# Mutating an antibody Fv against a Cro/Cl family transcriptional regulator

The target was a Cro/Cl family transcriptional regulator, with this sequence: MTDKELIKKLGGAKILGKYLGLKNPHQTVGNWGRRGIPARVRLDYPELFQTDSPPNLNVVQKKESQNGE

The starting Fv, numbered sequentially along each chain, was: VH: QVQLQQPGAELVKPGASVKLSCKASGYTFTLYPMNWVKQRPGQGLEWIGNIDPKNGATHYNEKFKNKATLTVDTSSSTAYMQLSSLTSDDSAVYYCANLYPKFDYWGQGTLVTVSA VL: DIVMTQAAPSVPVTPGESVSISCRSSKSLLDEYLNNALYWFLQRPGQSPQLLIYRASKRFSGVPDRFSGSGSGTAFTLRISRVEAEDVGVYYCLQSLDFTFTFGAGTKLELK

Backbone model:
């Protein structure tokens, strides 16, 4: 699985960027799809990048938004 | 429920070694490296080192490189820390912990008392 | 090695007031992608430490919004607005820049 495919599986640049708290998620995560996910990011978030079953963050964030109204 | 289970206390003699255990449950043990932290009575926290259960890779605080040895047993989801050549300065509470932005779990600590 | 300094060993506070706790690092903790590699922990009396703030300013899940972190590079601040009795304990900063971690010496929050 390529890093671009993994980013899509995690929910895409916007959703992943929101999970990580990035200021410019499309630019930053878009670069990761082309140049690779930084080692520091992989190490800090093993729940996303060190697993055979990456979560769908779109579902998790949608559920939290509905509960947090 | 995530738990990091540690024995409550160990009484050991100066010059001996002790092997402290930290049994993880409620999550995939190999997913998160395990950290160890020392706290002397009434004192602050000191990071000792960590170990990646996937490959056994370790990082140590230089202060503890010759005192602590970190290992894991993935079949029992247990991390270990061996403390060698014990002195009274080693009397402390020792925690295991994950220390991650989205995953913060600590054991309750093992009180090690080094006494003649 | 990165040295973490919390200059104040204790800070007295009256319940309902706000306080700030400072932490300095000997090296910039700024990371290109994830901002600052700086954590804040609270250890309440008789308890294990618990994470409050990661990456200098992000609250860990379940942490009340009266806790906030600020700062960048080498100087960091934890602010606690409307201090409650349950906020008593020792606050530690922790750097996580490389593969190693360093705690500050801690700052004890005491009620007057």
């Amino acid at each position: 699985m390529t890093d671009k495919e993994l980013i899509k599986k995690l929910g895409g640049a916007k959703i992943l960027g929101k999970y990580l708290g990035l200021k410019n998620p499309h630019q930053t995560v878009g670069n990761w799809g082309r140049r690779g996910i930084p080692a520091r990011v992989r190490l800090d978030y093993p729940e996303l990048f060190q697993t055979d079953s990456p979560p769908n963050l779109n579902v998790v964030q949608k559920k939290e938004s509905q509960n947090g109204e | 429920q995530v738990q990091l289970q540690q024995p409550g206390a160990e009484l050991v003699k100066p010059g001996a070694s002790v092997k402290l255990s930290c049994k993880a449950s409620g999550y995939t043990f190999t997913l998160y490296p395990m950290n160890w932290v020392k706290q002397r009575p009434g004192q602050g926290l000191e990071w000792i080192g960590n170990i990646d259960p996937k490959n056994g890779a370790t990082h140590y605080n230089e202060k503890f490189k010759n005192k602590a040895t970190l290992t894991v047993d993935t079949s029992s989801s247990t991390a270990y820390m061996q403390l060698s050549s014990l002195t009274s300065d080693d009397s402390a509470v020792y925690y295991c912990a994950n220390l991650y932005p989205k995953f913060d779990y600590w054991g309750q600590g093992t009180l090690v008392t080094v006494s003649a | 090695d990165i040295v973490m300094t919390q200059a104040a060993p204790s800070v007295p506070v009256t319940p309902g007031e706000s306080v700030s706790i400072s932490c300095r690092s000997s090296k910039s903790l700024l990371d290109e992608y994830l901002n600052n590699a700086l954590y804040w922990f609270l250890q309440r009396p008789g308890q294990s430490p618990q994470l409050l703030i990661y990456r200098a300013s992000k609250r860990f899940s379940g942490v009340p919004d009266r806790f906030s972190g600020s700062g960048s590079g080498t100087a960091f601040t934890l602010r606690i607005s409307r201090v409650e009795a349950e906020d008593v304990g020792v606050y530690y900063c922790l750097q996580s820049l490389d593969f190693t971690f360093t705690f500050g010496a801690g700052t004890k929050l005491e009620l007057k």

Every structure and effect on binding described here was computed, not measured in an experiment.

## The CDR3 loops and their neighbors

The first mutant, heavy K102R + light Y33F, ranked lower than the starting design, which remained the baseline. Heavy K102 had rested against target Y19 and Y45, and light Y33 against target W32 and P38. Both mutations were conservative, yet the mutant could not be placed reliably on the target, leaving the cause unresolved.

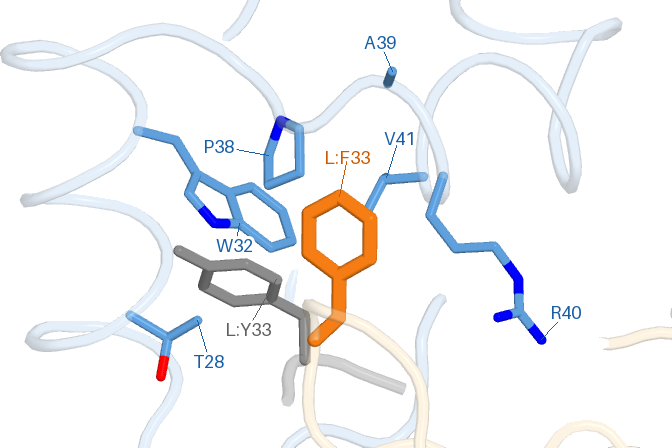
Light Y33F overlaid on the earlier pose near target W32 and P38, with the old side chain gray, the new one orange and target residues blue. Throughout, dashed lines are the polar contacts of just the one model drawn; a bond that most other predictions lack is treated as absent in the text.

Heavy L99I + light S96D + light L97A also ranked lower and was dropped. Heavy L99 had made no consistent contact, light S96 had grazed target R40, and the backbone of light L97 had hydrogen-bonded to that arginine. An aspartate might seem a natural partner for R40, but this combination gave no dependable binding geometry.

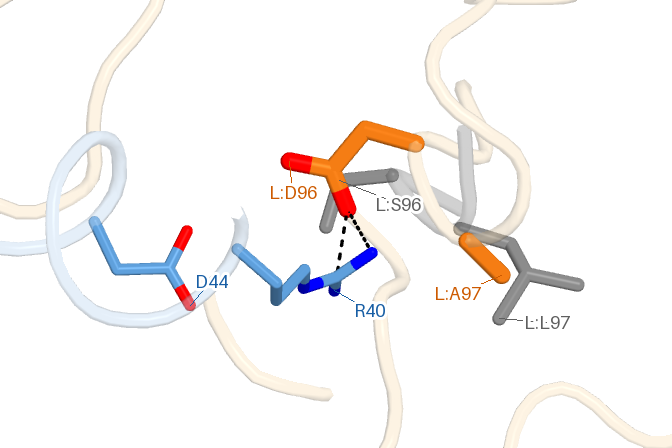
Light S96D and L97A beside target R40 and D44.

Heavy Y100K + light L97R was expected to enhance affinity and became the baseline. Heavy Y100, in CDR-H3, had lain against target D44 and P46. The lysine kept the D44 contact and added a hydrogen bond to the backbone of target L43, while light R97 preserved the backbone bond to target R40. A flexible, positive side chain plausibly suited the acidic D44, although neither mutation was tested alone.

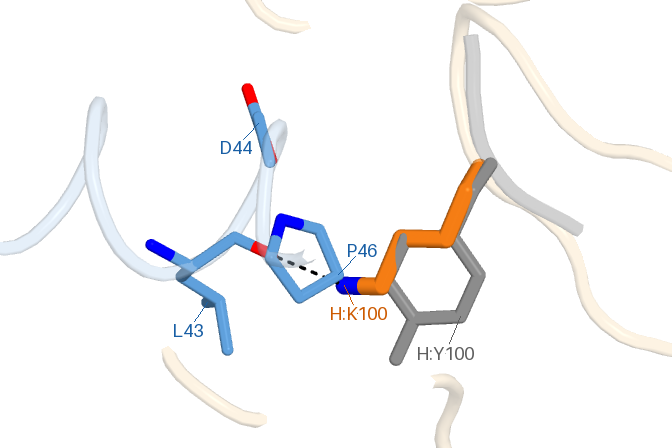
Heavy Y100K near target L43, D44 and P46.

Affinity was expected to fall sharply with heavy P101Y + light D31Y + light R55M, which was discarded. Heavy P101 had sat against target D44 and Y45, and light D31 had skimmed target R40. Light R55 had hydrogen-bonded to target Y45 and the backbone of target L20, bonds that a methionine side chain cannot donate. The mutant's position was too uncertain to apportion the loss.

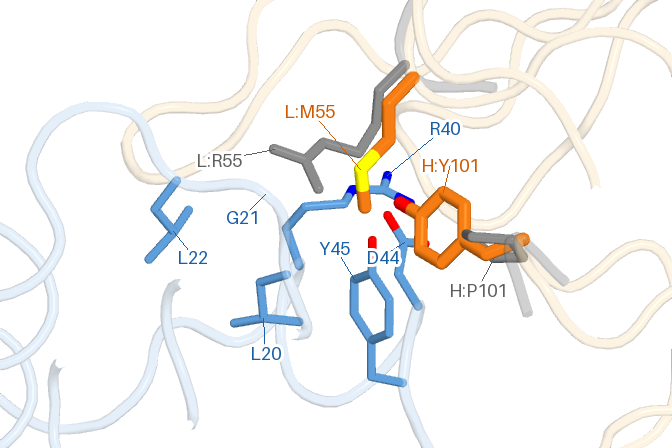
Heavy P101Y and light R55M overlaid on the earlier pose near target L20, D44 and Y45.

## The loops around target R40 and Y45

Light D31H + A37I + T100P ranked higher and was carried forward. In CDR-L1, H31 and I37 both settled against target R40, which the aspartate had only brushed and the alanine had not consistently reached. Arginine offers an aliphatic stem and a flat end group, so better packing may have contributed. Light position 100 made no regular contact before or after.

Elsewhere, heavy K100 gained a salt bridge with target D44, heavy K54 a hydrogen bond to target Q50, and light Y33 a contact with target T28. Heavy K102 lost a hydrogen bond to the target Y19 backbone, and light L34 left target Y45. The improvement could not be assigned to any one mutation.

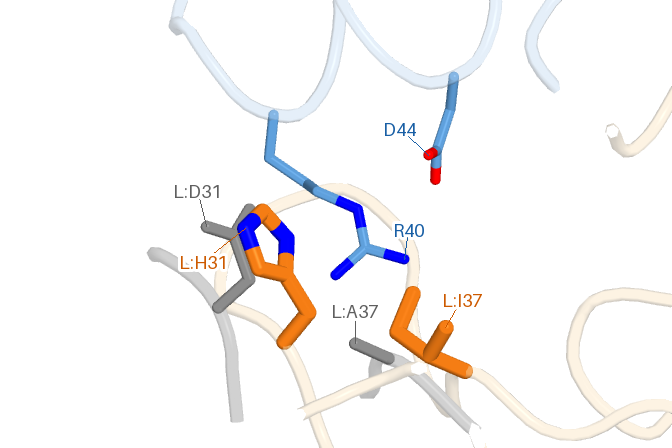
Light D31H and A37I near target R40 and D44.

Heavy P101L + light N35F + light I37R ranked far lower and was rejected. The mutations replaced the proline against target D44 and Y45, enlarged a residue that had just reached target G21, and put a positive charge where light I37 had met target R40. Charge repulsion or altered loop shape could have been responsible, but no trustworthy complex emerged to show which.

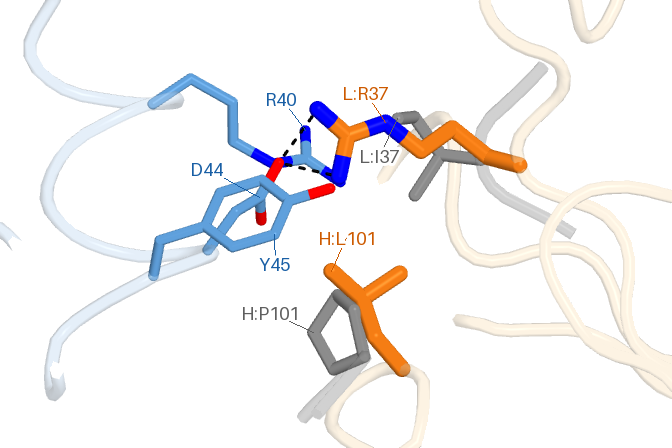
Heavy P101L and light I37R near target R40, D44 and Y45.

A large reduction in affinity was expected for light R55G + R97F, so the baseline stood. Light R55, in CDR-L2, had hydrogen-bonded to target Y45 and the backbones of target L20 and G21, whereas glycine made no lasting contact. Light position 97 only grazed target R40 with either residue. Losing the R55 bonds was the likelier cause, though this pair did not isolate it.

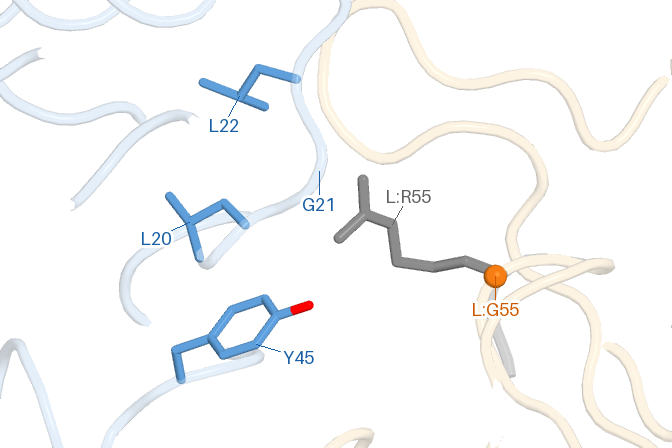
Light R55G near target L20, G21 and Y45.

## The CDR1 loops and CDR-H3

Heavy Y32R + light Y33L ranked far below the baseline and was set aside. Heavy Y32 had covered target P46 and E47 and hydrogen-bonded to E47, while light Y33 had spanned target T28, W32 and P38. Tyrosine rings stack well against proline and tryptophan, and the arginine's potential to pair with E47 did not rescue this mutant. Its placement on the target was unreliable.

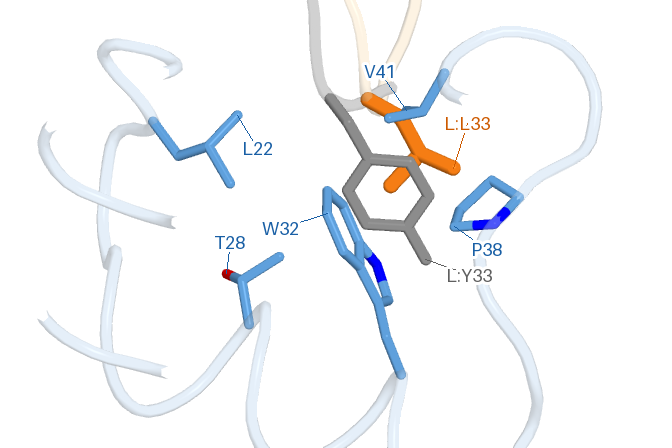
Light Y33L overlaid on the earlier pose near target T28, W32 and P38.

On its own, heavy L31Y was expected to reduce affinity greatly, and it was not kept. The leucine had nestled against target P46, E47 and Q50. The tyrosine reached toward target Q50 and T51 instead, hydrogen-bonding to T51 and the backbone of target D52. Its contacts with P46 and E47 disappeared, as did the bond from heavy K54 to Q50. The new hydrogen bonds apparently did not repay the loss of the leucine's compact fit.

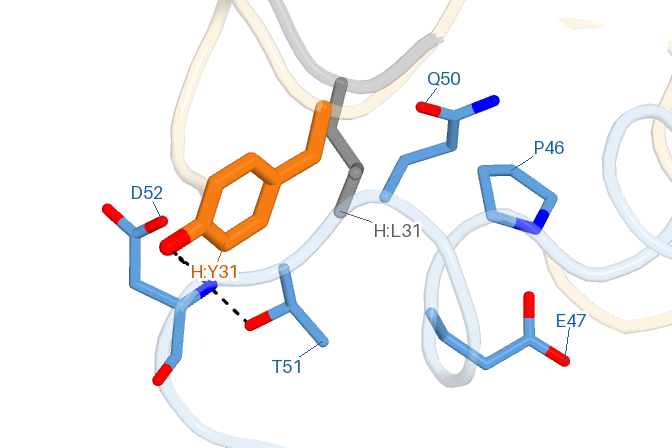
Heavy L31Y among target P46, E47, Q50, T51 and D52.

Heavy K102T + light H31W + light I37D ranked much lower, leaving the baseline unchanged. Heavy K102 had lain along target Y19 and Y45 and, in this baseline, formed a salt bridge with target E64. Threonine lacks both that reach and that charge. The light mutations also replaced residues resting on target R40. With no credible pose for the mutant, these effects could not be separated.

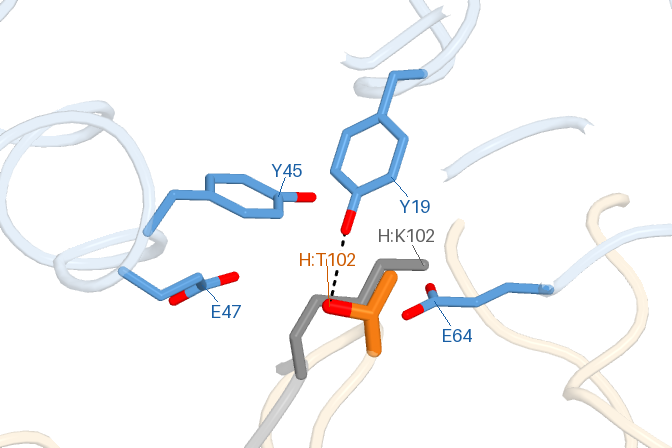
Heavy K102T near target Y19, Y45 and E64.

## CDR-L1, CDR-L2 and their surroundings

Light N36S + F60Y ranked higher and became the new baseline. Neither position touched the target consistently before or after, and light L34 even lost its contact with target D44. The contacts did not explain this gain.

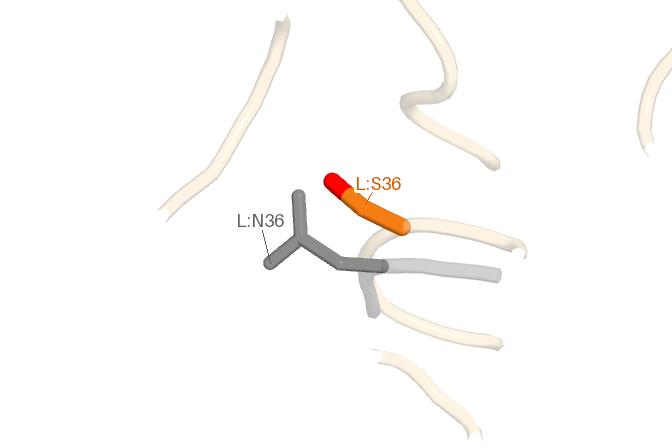
Light N36S, with no target residue close enough to be drawn.

For light L34I + Y54R, a steep drop in affinity was expected, and the mutant was abandoned. Light L34 had fitted against target R40 and V41, while the framework residue light Y54 had lightly touched target Y45. Isoleucine branches closer to the backbone than leucine, and arginine adds a charge beside light R55. Either might have disturbed the site, but the modelled complex was too doubtful to tell.

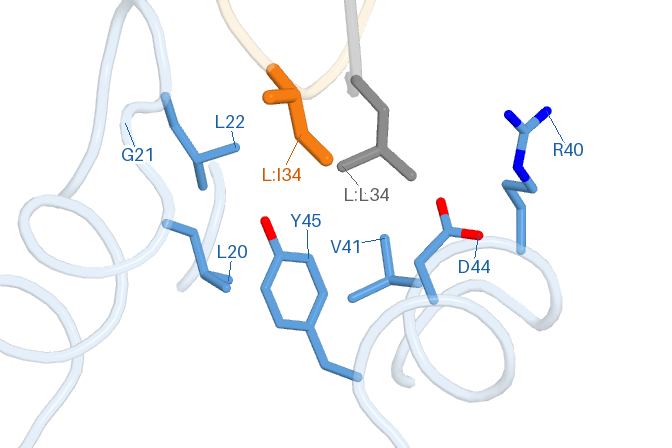
Light L34I near target R40, V41 and D44.

The single mutation light K58F was expected to enhance affinity and was adopted. The lysine had only skimmed target L20 and G21, whereas the phenylalanine lay against G21. Light L34 also regained its contact with target D44. Glycine leaves its backbone exposed, which probably gave the flat ring a surface to cover.

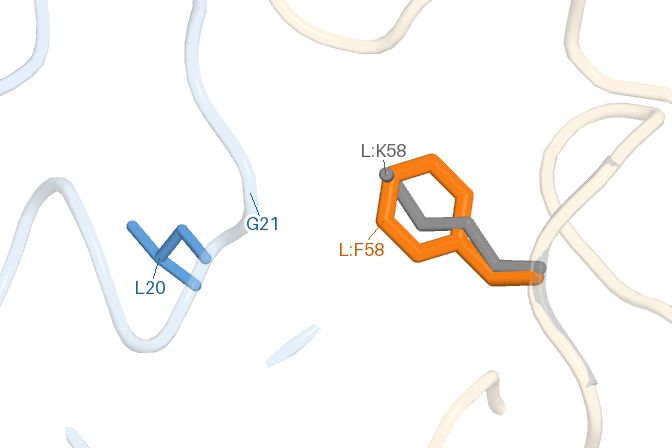
Light K58F beside target L20 and G21.

Light R55A ranked far lower and was rejected. Alanine lost the hydrogen bonds to target Y45 and the target L20 backbone, and the binder shifted. Heavy Y32 no longer rested on target E47, and light L34 came away from target R40 and D44, although light R97 recovered a backbone bond to R40. This isolated mutation suggested that R55 helped hold the whole interface in position.

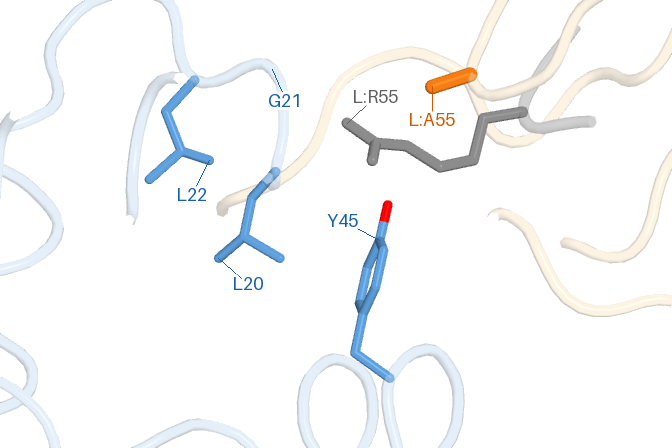
Light R55A near target L20, G21 and Y45.

Light I37P + R55K + R97K was likewise expected to reduce affinity substantially, and the baseline was retained. Light I37 had leaned on target R40, which light R97 had only brushed. Lysine kept the charge at light position 55 but lacked the guanidinium group that could bridge target L20 and Y45. That may have mattered, though proline could also have distorted CDR-L1, and no reliable pose was obtained.

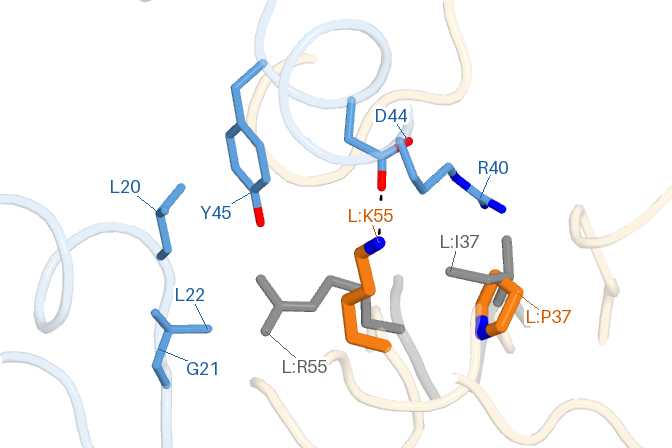
Light R55K and I37P near target L20, R40 and Y45.

## The contacts with target E47 and R40

Heavy Y32H ranked far below the baseline and was dropped. Histidine still touched target P46 but lost the tyrosine's packing and hydrogen bond with target E47. Heavy L31 also lost contact with E47, and light L34 with target D44. The smaller ring seemingly could not replace the reach of tyrosine and its hydroxyl.

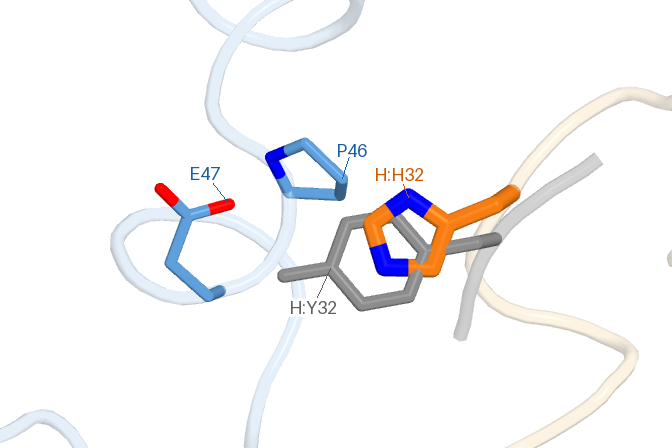
Heavy Y32H beside target P46 and E47.

Light I37Y + S96T was expected to reduce affinity and was not adopted. Light Y37 still lay against target R40, and light T96 kept the serine's backbone and side-chain hydrogen bonds to it. Farther away, heavy Y32 lost its packing against target E47. The added bulk may have nudged the binder, but the local contacts offered no explanation.

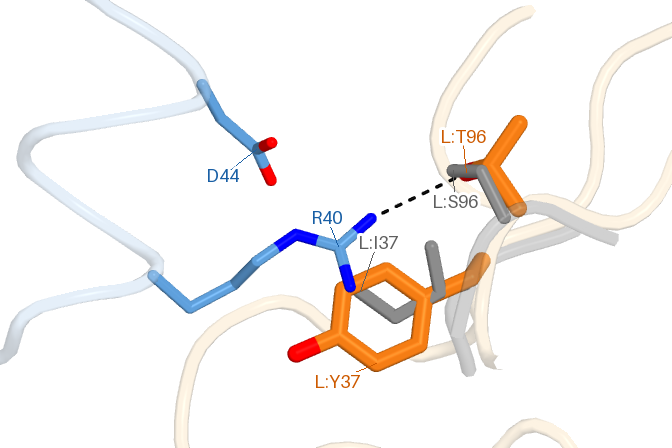
Light S96T and I37Y near target R40 and D44.

## The resulting interface

The best design carried heavy Y100K and light D31H + N36S + A37I + K58F + F60Y + L97R + T100P. It ranked far higher than the starting design, and its interface was predicted with confidence.

Its sequence was: VH: QVQLQQPGAELVKPGASVKLSCKASGYTFTLYPMNWVKQRPGQGLEWIGNIDPKNGATHYNEKFKNKATLTVDTSSSTAYMQLSSLTSDDSAVYYCANLKPKFDYWGQGTLVTVSA VL: DIVMTQAAPSVPVTPGESVSISCRSSKSLLHEYLNSILYWFLQRPGQSPQLLIYRASFRYSGVPDRFSGSGSGTAFTLRISRVEAEDVGVYYCLQSRDFPFTFGAGTKLELK

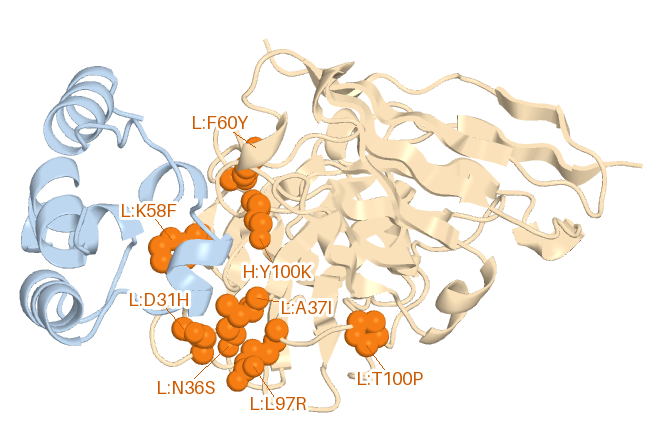
The final complex, with the target pale blue, the binder pale orange and the side chains that differ from the start as orange spheres.

The predictions favored arginine at light 55, bonding to target Y45 and the L20 backbone, and tyrosine at heavy 32, covering target P46 and bonding to E47. They also preferred a compact leucine at heavy 31 and an aromatic ring at light 58, over target G21. Single mutations supported each of these preferences.

The evidence elsewhere came from combined mutations or modelled contacts. It favored lysine at heavy 100 for target D44 and the L43 backbone, with heavy P101 and K102 against target Y45 and heavy K54 bonding to target Q50. Target R40 was best accommodated by packing from light H31, L34 and I37 and hydrogen bonds from light S96, while light Y33 covered target T28, W32 and P38.

The predictions argued against shortening light R55 or heavy Y32, or enlarging heavy L31 to tyrosine. More tentatively, they disfavored replacing heavy P101, heavy K102 or light Y33, even conservatively for the latter two, and placing a charge at light 37. A new hydrogen bond or a seemingly complementary charge was no guarantee of higher predicted affinity when existing packing was put at risk.